Client: The target is an LGFP repeat-containing protein from Rhodococcus: MAGAQPATSVAAGCRSYWPSPYPVCDDLKDLYTSLGGPAGPLGLPTSAQQPYGVDGLRQTFTGGAIVWTPATGAYLE

The starting nanobody, numbered sequentially, is: QVQLVESGGGLVQAGGSLKVSCAASGRTISALTTAWFRQAPGKEREFVSGIDIDGNTYYADSVKGRFTISRDNTKNTVSLQMDSLKPEDTAVYYCAAVPGRIRDIRDEKWYFYWGQGTQVTVSS

Predicted complex (target, then binder):
Amino acid sequence: MAGAQPATSVAAGCRSYWPSPYPVCDDLKDLYTSLGGPAGPLGLPTSAQQPYGVDGLRQTFTGGAIVWTPATGAYLE
Amino acid sequence: QVQLVESGGGLVQAGGSLKVSCAASGRTISALTTAWFRQAPGKEREFVSGIDIDGNTYYADSVKGRFTISRDNTKNTVSLQMDSLKPEDTAVYYCAAVPGRIRDIRDEKWYFYWGQGTQVTVSS
Repeated sequence: MAGAQPATSVAAGCRSYWPSPYPVCDDLKDLYTSLGGPAGPLGLPTSAQQPYGVDGLRQTFTGGAIVWTPATGAYLE
Repeated sequence: QVQLVESGGGLVQAGGSLKVSCAASGRTISALTTAWFRQAPGKEREFVSGIDIDGNTYYADSVKGRFTISRDNTKNTVSLQMDSLKPEDTAVYYCAAVPGRIRDIRDEKWYFYWGQGTQVTVSS
């Protein structure tokens, strides 16, 4: 079963994209999937979502990074 | 989410001028990288002009010196002033946008939000 499973979300609002171990969640996922997800220009996630600034999140991908804050919403860094 | 509505298309004689505008809702236009693409019948869609969140402007070689992109934060619009129009400028013009910065403003794959397009026809 190793490596054969389709990408799945194990938490509400999250999705995983094999072979990346890092799920993409919530508003970051919405922007990511809108750009074509792993087949799009960002490619696969290369980090977990991590704290950004006071109240935001940041996640890196092969092709760039997405930042989210409550004030701005998700955007490409 | 972001909605984009183009306006200002029409029929104009060669050598004339036309201004197309793109009204954004859902986000402040200053937070969006925005671009114009166009598609003529039987051709692939091509980049025309763009403006990034830092205010830098970009133009395809075929339109430099004739077209001017601008942003109006009060009206939440991006506009493209098209001067010295030629029949080869005839196309459907699409406004496209994405929040934040992108690596290649000319590559349509980086744009998620798209308007429905406005027809520009330049007669001989």

Consultant: Every structure and binding outcome here is a prediction, with no measurement behind it.

Client: For binding to the target, is the nanobody mutant with W110I and Y111W an upgrade or a downgrade?

Consultant: A predicted downgrade. In the binder's CDR3 loop, W110 rests against target P41, L42 and L76, while Y111 only grazes target L35. The mutant has no reliable pose. Isoleucine may be too small to cover that hydrophobic patch, though either change could be responsible.

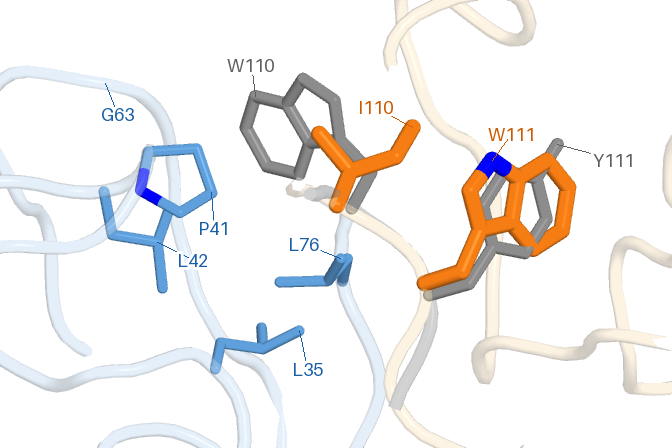
W110I and Y111W overlaid on the earlier pose, with old side chains gray, new ones orange, and target residues, including P41, L42 and L76, blue. Only one of the repeated predictions is pictured each time, with dashes for its possible hydrogen bonds; the text counts only contacts that most of the models share.

Client: V98T with W110F: good idea or bad idea for binding?

Consultant: Bad idea; predicted binding drops. Binder V98 lightly touches target L35 and L76, and threonine brings a hydroxyl to those nonpolar surroundings. Phenylalanine keeps position 110 aromatic but offers less surface. Either could matter, but the mutant cannot be placed confidently.

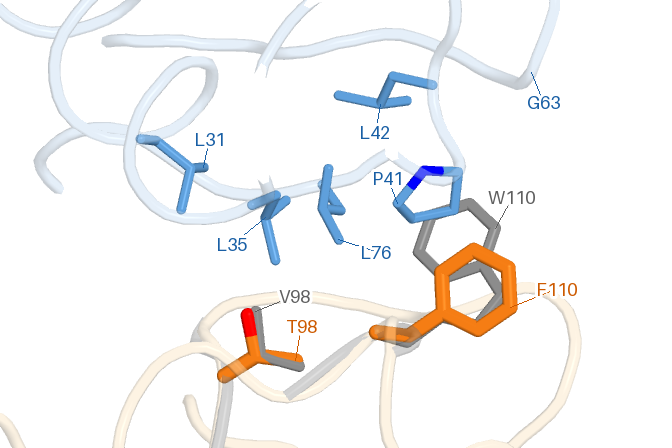
V98T and W110F overlaid on the earlier pose, near target L35, P41, L42 and L76.

Client: Are G100V and R101H predicted to strengthen or weaken binding?

Consultant: Predicted to weaken it. Binder G100 brushes target Y75 and L76, and binder R101 makes a backbone-to-backbone hydrogen bond with L76, on a target strand. No dependable pose emerges afterward. Branched valine may disfavor a backbone shape that glycine allows.

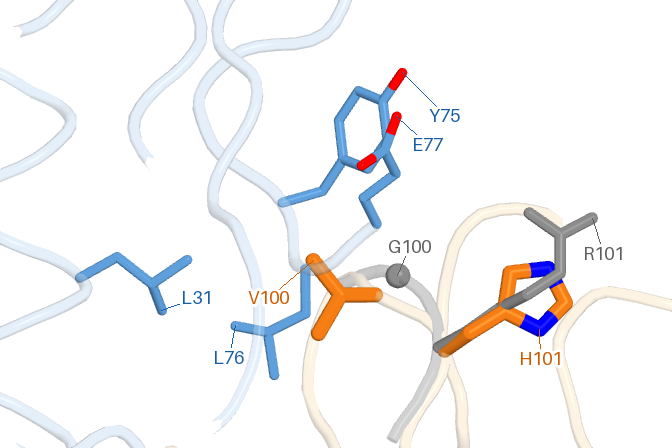
G100V and R101H overlaid on the earlier pose, near target Y75 and L76.

Client: Should P99L with R103Y be considered a gain-of-binding mutant?

Consultant: No, it loses predicted binding. Binder P99 lies against target Y75 and shares a backbone hydrogen bond with L76. Binder R103 contacts target G63 and hydrogen-bonds to its backbone. The new contacts are uncertain, but losing proline's rigidity or arginine's flexible reach could unsettle CDR3.

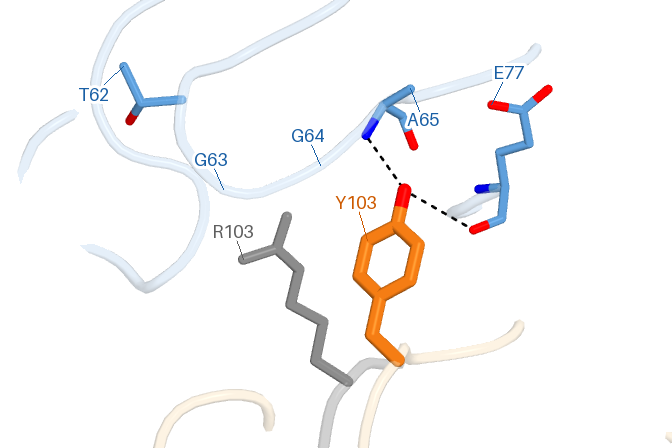
R103Y near target T62, G63 and G64.

Client: Should I expect R27Y with P99W to boost binding?

Consultant: No, expect a decline. R27, in the binder's CDR1, hydrogen-bonds to the backbone of target A74. Tyrosine may not reproduce that bond, and tryptophan may crowd the spot where proline meets target Y75. Without a credible pose, both remain guesses.

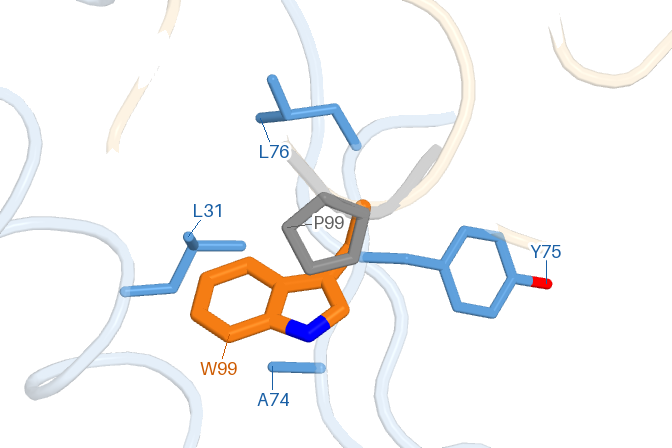
P99W overlaid on the earlier pose, near target L31, Y75 and L76.

Client: Are R27E and F112R likely to harm binding?

Consultant: Yes, they are predicted to be harmful, leaving no clear pose. Glutamate cannot donate a side-chain hydrogen bond to target A74 as arginine can. Binder F112 sits against S34 on a target helix, where a long, charged arginine may fit poorly.

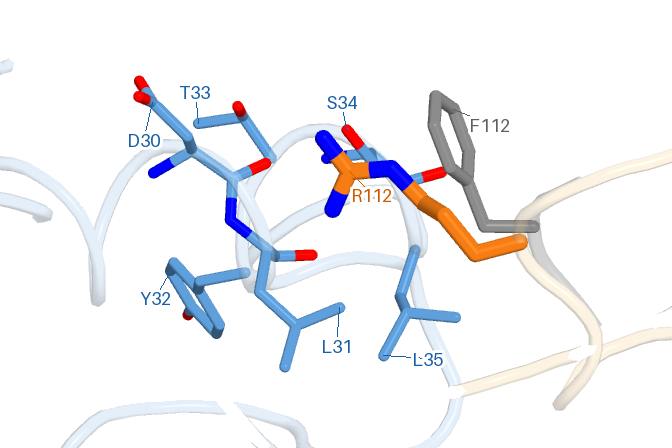
F112R overlaid on the earlier pose, near target L31, S34 and L35.

Client: Is K109Y with W110M an upgrade or a downgrade?

Consultant: A computed downgrade, so the starting design remains the current lead. Binder K109 only skims target L35 and P41, and the mutant's contacts are unresolved. Flexible methionine may be a poor substitute for tryptophan's broad ring, although the tyrosine could also contribute.

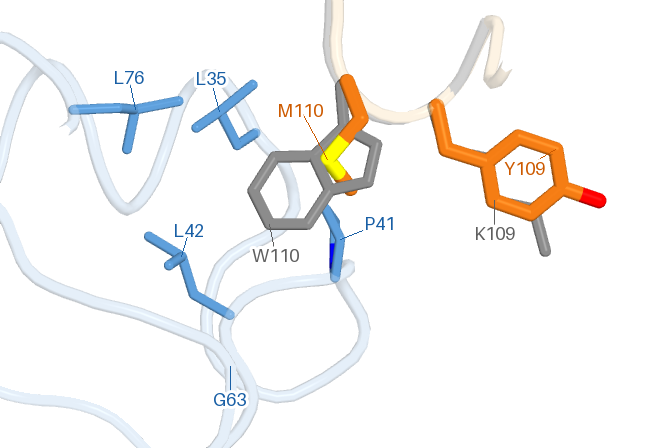
K109Y and W110M overlaid on the earlier pose, near target L35, P41 and L42.

Client: R103K with K109V: good idea or bad idea?

Consultant: Good idea; predicted affinity rises, and this becomes the current lead. Binder V109 settles against target P41, which lysine hardly touches. Binder K103 loses the hydrogen bond to target G63 and merely brushes G63 and G64. The new nonpolar contact plausibly outweighs that loss, but neither change is tested alone.

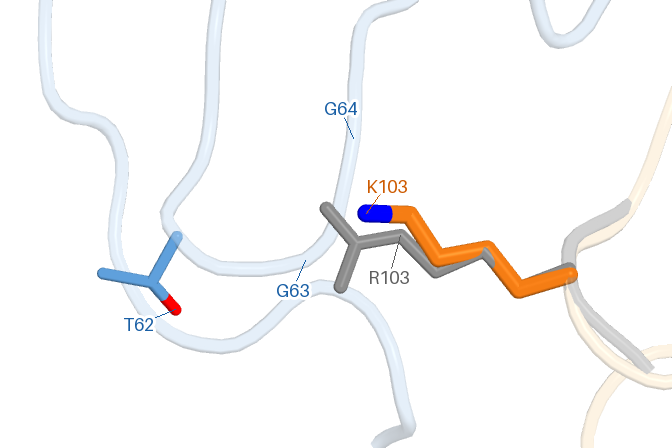
R103K near target T62, G63 and G64.

Client: On that lead, would G100T with R101L strengthen or weaken binding?

Consultant: They are predicted to weaken it greatly. The lead's light contact at G100 and backbone bond from R101 to target L76 give way to an uncertain pose. Threonine is branched like valine, again suggesting that this turn suits glycine, though both mutants also alter position 101.

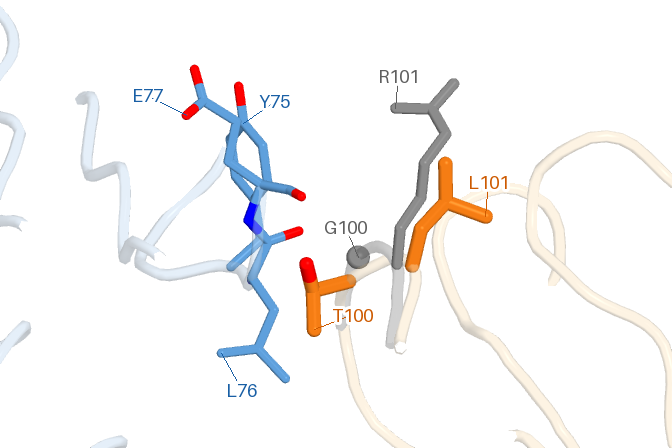
G100T and R101L overlaid on the earlier pose, near target Y75, L76 and E77.

Client: Does R27N with W110R count as a gain of binding?

Consultant: No, the modelled loss is large, with no trustworthy pose. Asparagine may be too short to reach target A74, and arginine brings charge to the hydrophobic patch of target P41, L42 and L76. Each W110 replacement so far fares worse, always alongside another change.

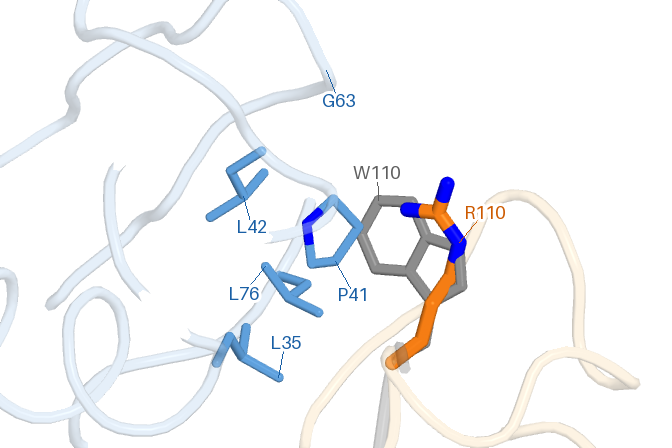
W110R overlaid on the earlier pose, near target P41, L42 and L76.

Client: Should I expect a boost from P99L with R101A?

Consultant: No, expect a steep decline. Both binder positions bond to target L76 through their backbones, and the mutant has no convincing placement. Such bonds need no particular side chain, but proline's ring may hold the loop in shape to make them.

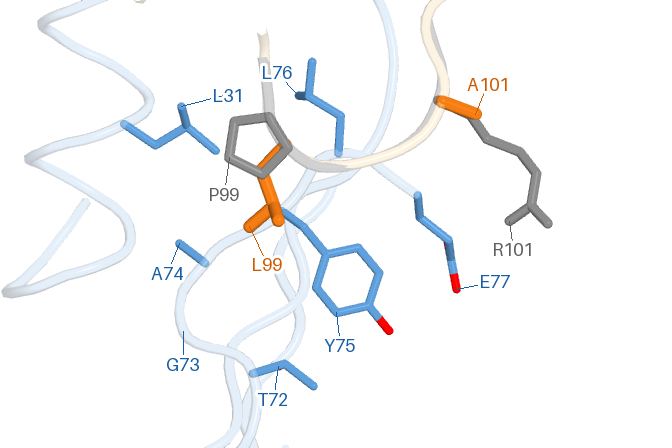
P99L and R101A overlaid on the earlier pose, near target L31, Y75 and L76.

Client: Is R27Y with V98Y likely to be harmful?

Consultant: Yes, very harmful in the prediction. In the current lead, V98 fits against target L76 and R27 bonds to target A74. The new pose is unresolved, but tyrosine could overfill the first site or forfeit the bond at the second.

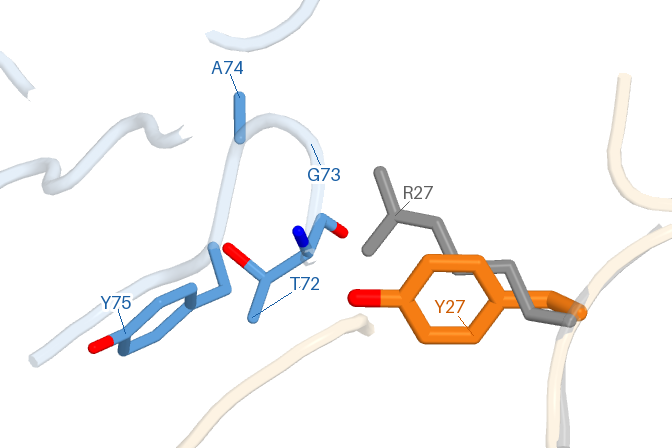
R27Y overlaid on the earlier pose, near target G73, A74 and Y75.

Client: Is T28P with F112S an upgrade or a downgrade?

Consultant: A large predicted upgrade, and both changes join the current lead. Binder S112 nestles against target S34 and L35, whereas phenylalanine engages only S34. A smaller side chain may let CDR3 approach the helix. Binder position 28 makes no lasting contact either way, but neighboring R27 now also rests on target G73, so proline might help shape CDR1.

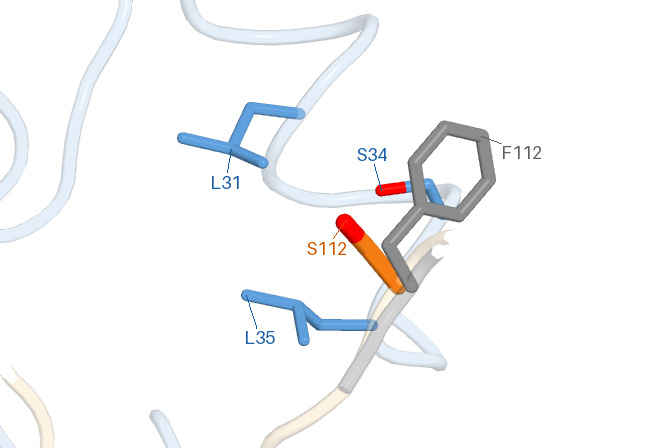
F112S near target L31, S34 and L35.

Client: R101N with S112G: good idea or bad idea?

Consultant: Neither, really. Predicted binding holds about steady, and the current lead stays. Binder N101 keeps the backbone bond to target L76, so that bond does not require arginine. Glycine at 112 retains only faint contact with target S34 and L35, while binder Y113 comes to rest on S34, perhaps compensating.

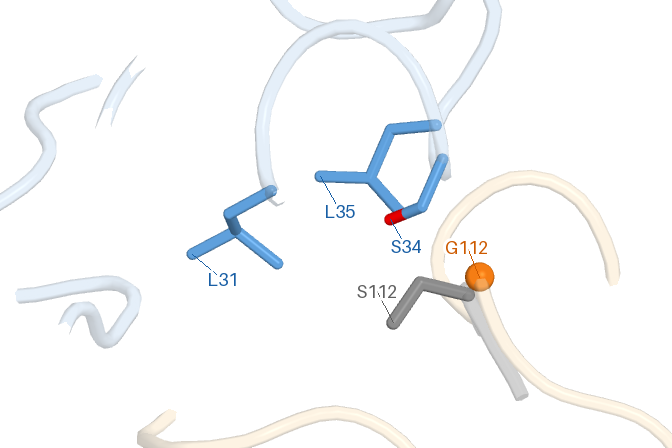
S112G near target L31, S34 and L35.

Client: Are I29V and S112F predicted to strengthen or weaken binding?

Consultant: Predicted to weaken it sharply. Neither residue at binder position 29 touches the target consistently. Phenylalanine at 112 keeps target S34 but loses L35, which fits the idea that bulk holds the loop away from the helix.

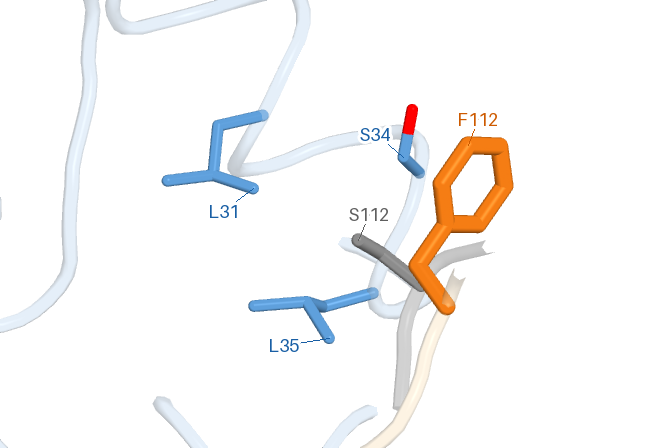
S112F near target L31, S34 and L35.

Client: Should I29V with S112A be considered a gain-of-binding mutant?

Consultant: Yes, it gains predicted binding and becomes the current lead. Like serine, alanine contacts target S34 and L35, so the contacts alone do not explain the gain. Its methyl group may suit leucine better, or I29V may help indirectly. The previous mutant differs only at 112, however, so alanine is clearly favored over phenylalanine there.

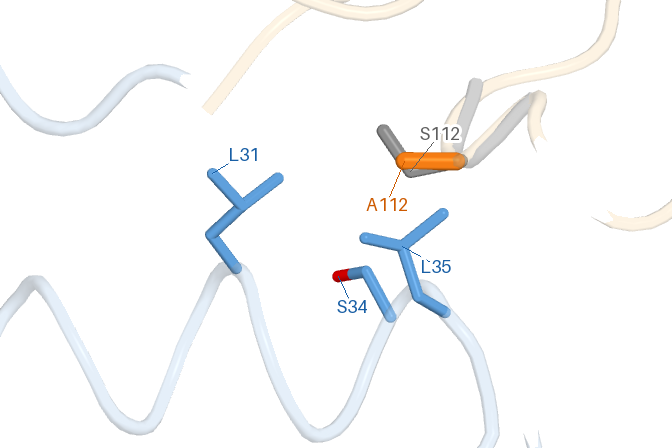
S112A near target L31, S34 and L35.

Client: Which design is best overall?

Consultant: The one carrying T28P, I29V, R103K, K109V and F112A, which has a confidently modelled interface and is predicted to bind far better than the start: QVQLVESGGGLVQAGGSLKVSCAASGRPVSALTTAWFRQAPGKEREFVSGIDIDGNTYYADSVKGRFTISRDNTKNTVSLQMDSLKPEDTAVYYCAAVPGRIKDIRDEVWYAYWGQGTQVTVSS

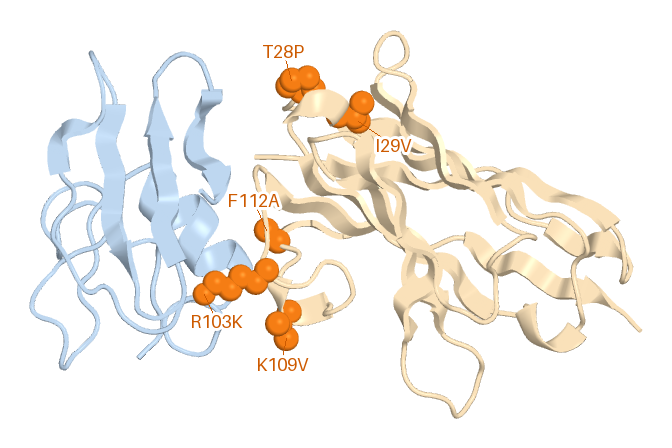
The whole final complex, with the target pale blue, the binder pale orange, and side chains that differ from the start as orange spheres.

Client: What does this target want from a binder?

Consultant: The predictions favor a CDR3 that pairs its backbone with target L76, through binder positions 99 and 101, and covers the nonpolar surface nearby. That suggests proline at 99 against target L31 and Y75, glycine at 100, and arginine or possibly asparagine at 101. Broad tryptophan at 110 spans target P41, L42 and L76, while compact valines at 98 and 109 meet L76 and P41, respectively.

At the target helix, they favor a small residue at binder 112, with alanine against S34 and L35 in the best design and binder Y113 also against S34. Long hydrogen-bond donors complete the site: binder R27 reaches the backbone of target A74, and binder K103 bonds to that of target G63 in the final model.

The predictions argue most directly against bulk at 112. They also discourage replacing R27, V98, P99, G100 or W110, though that evidence comes entirely from paired changes.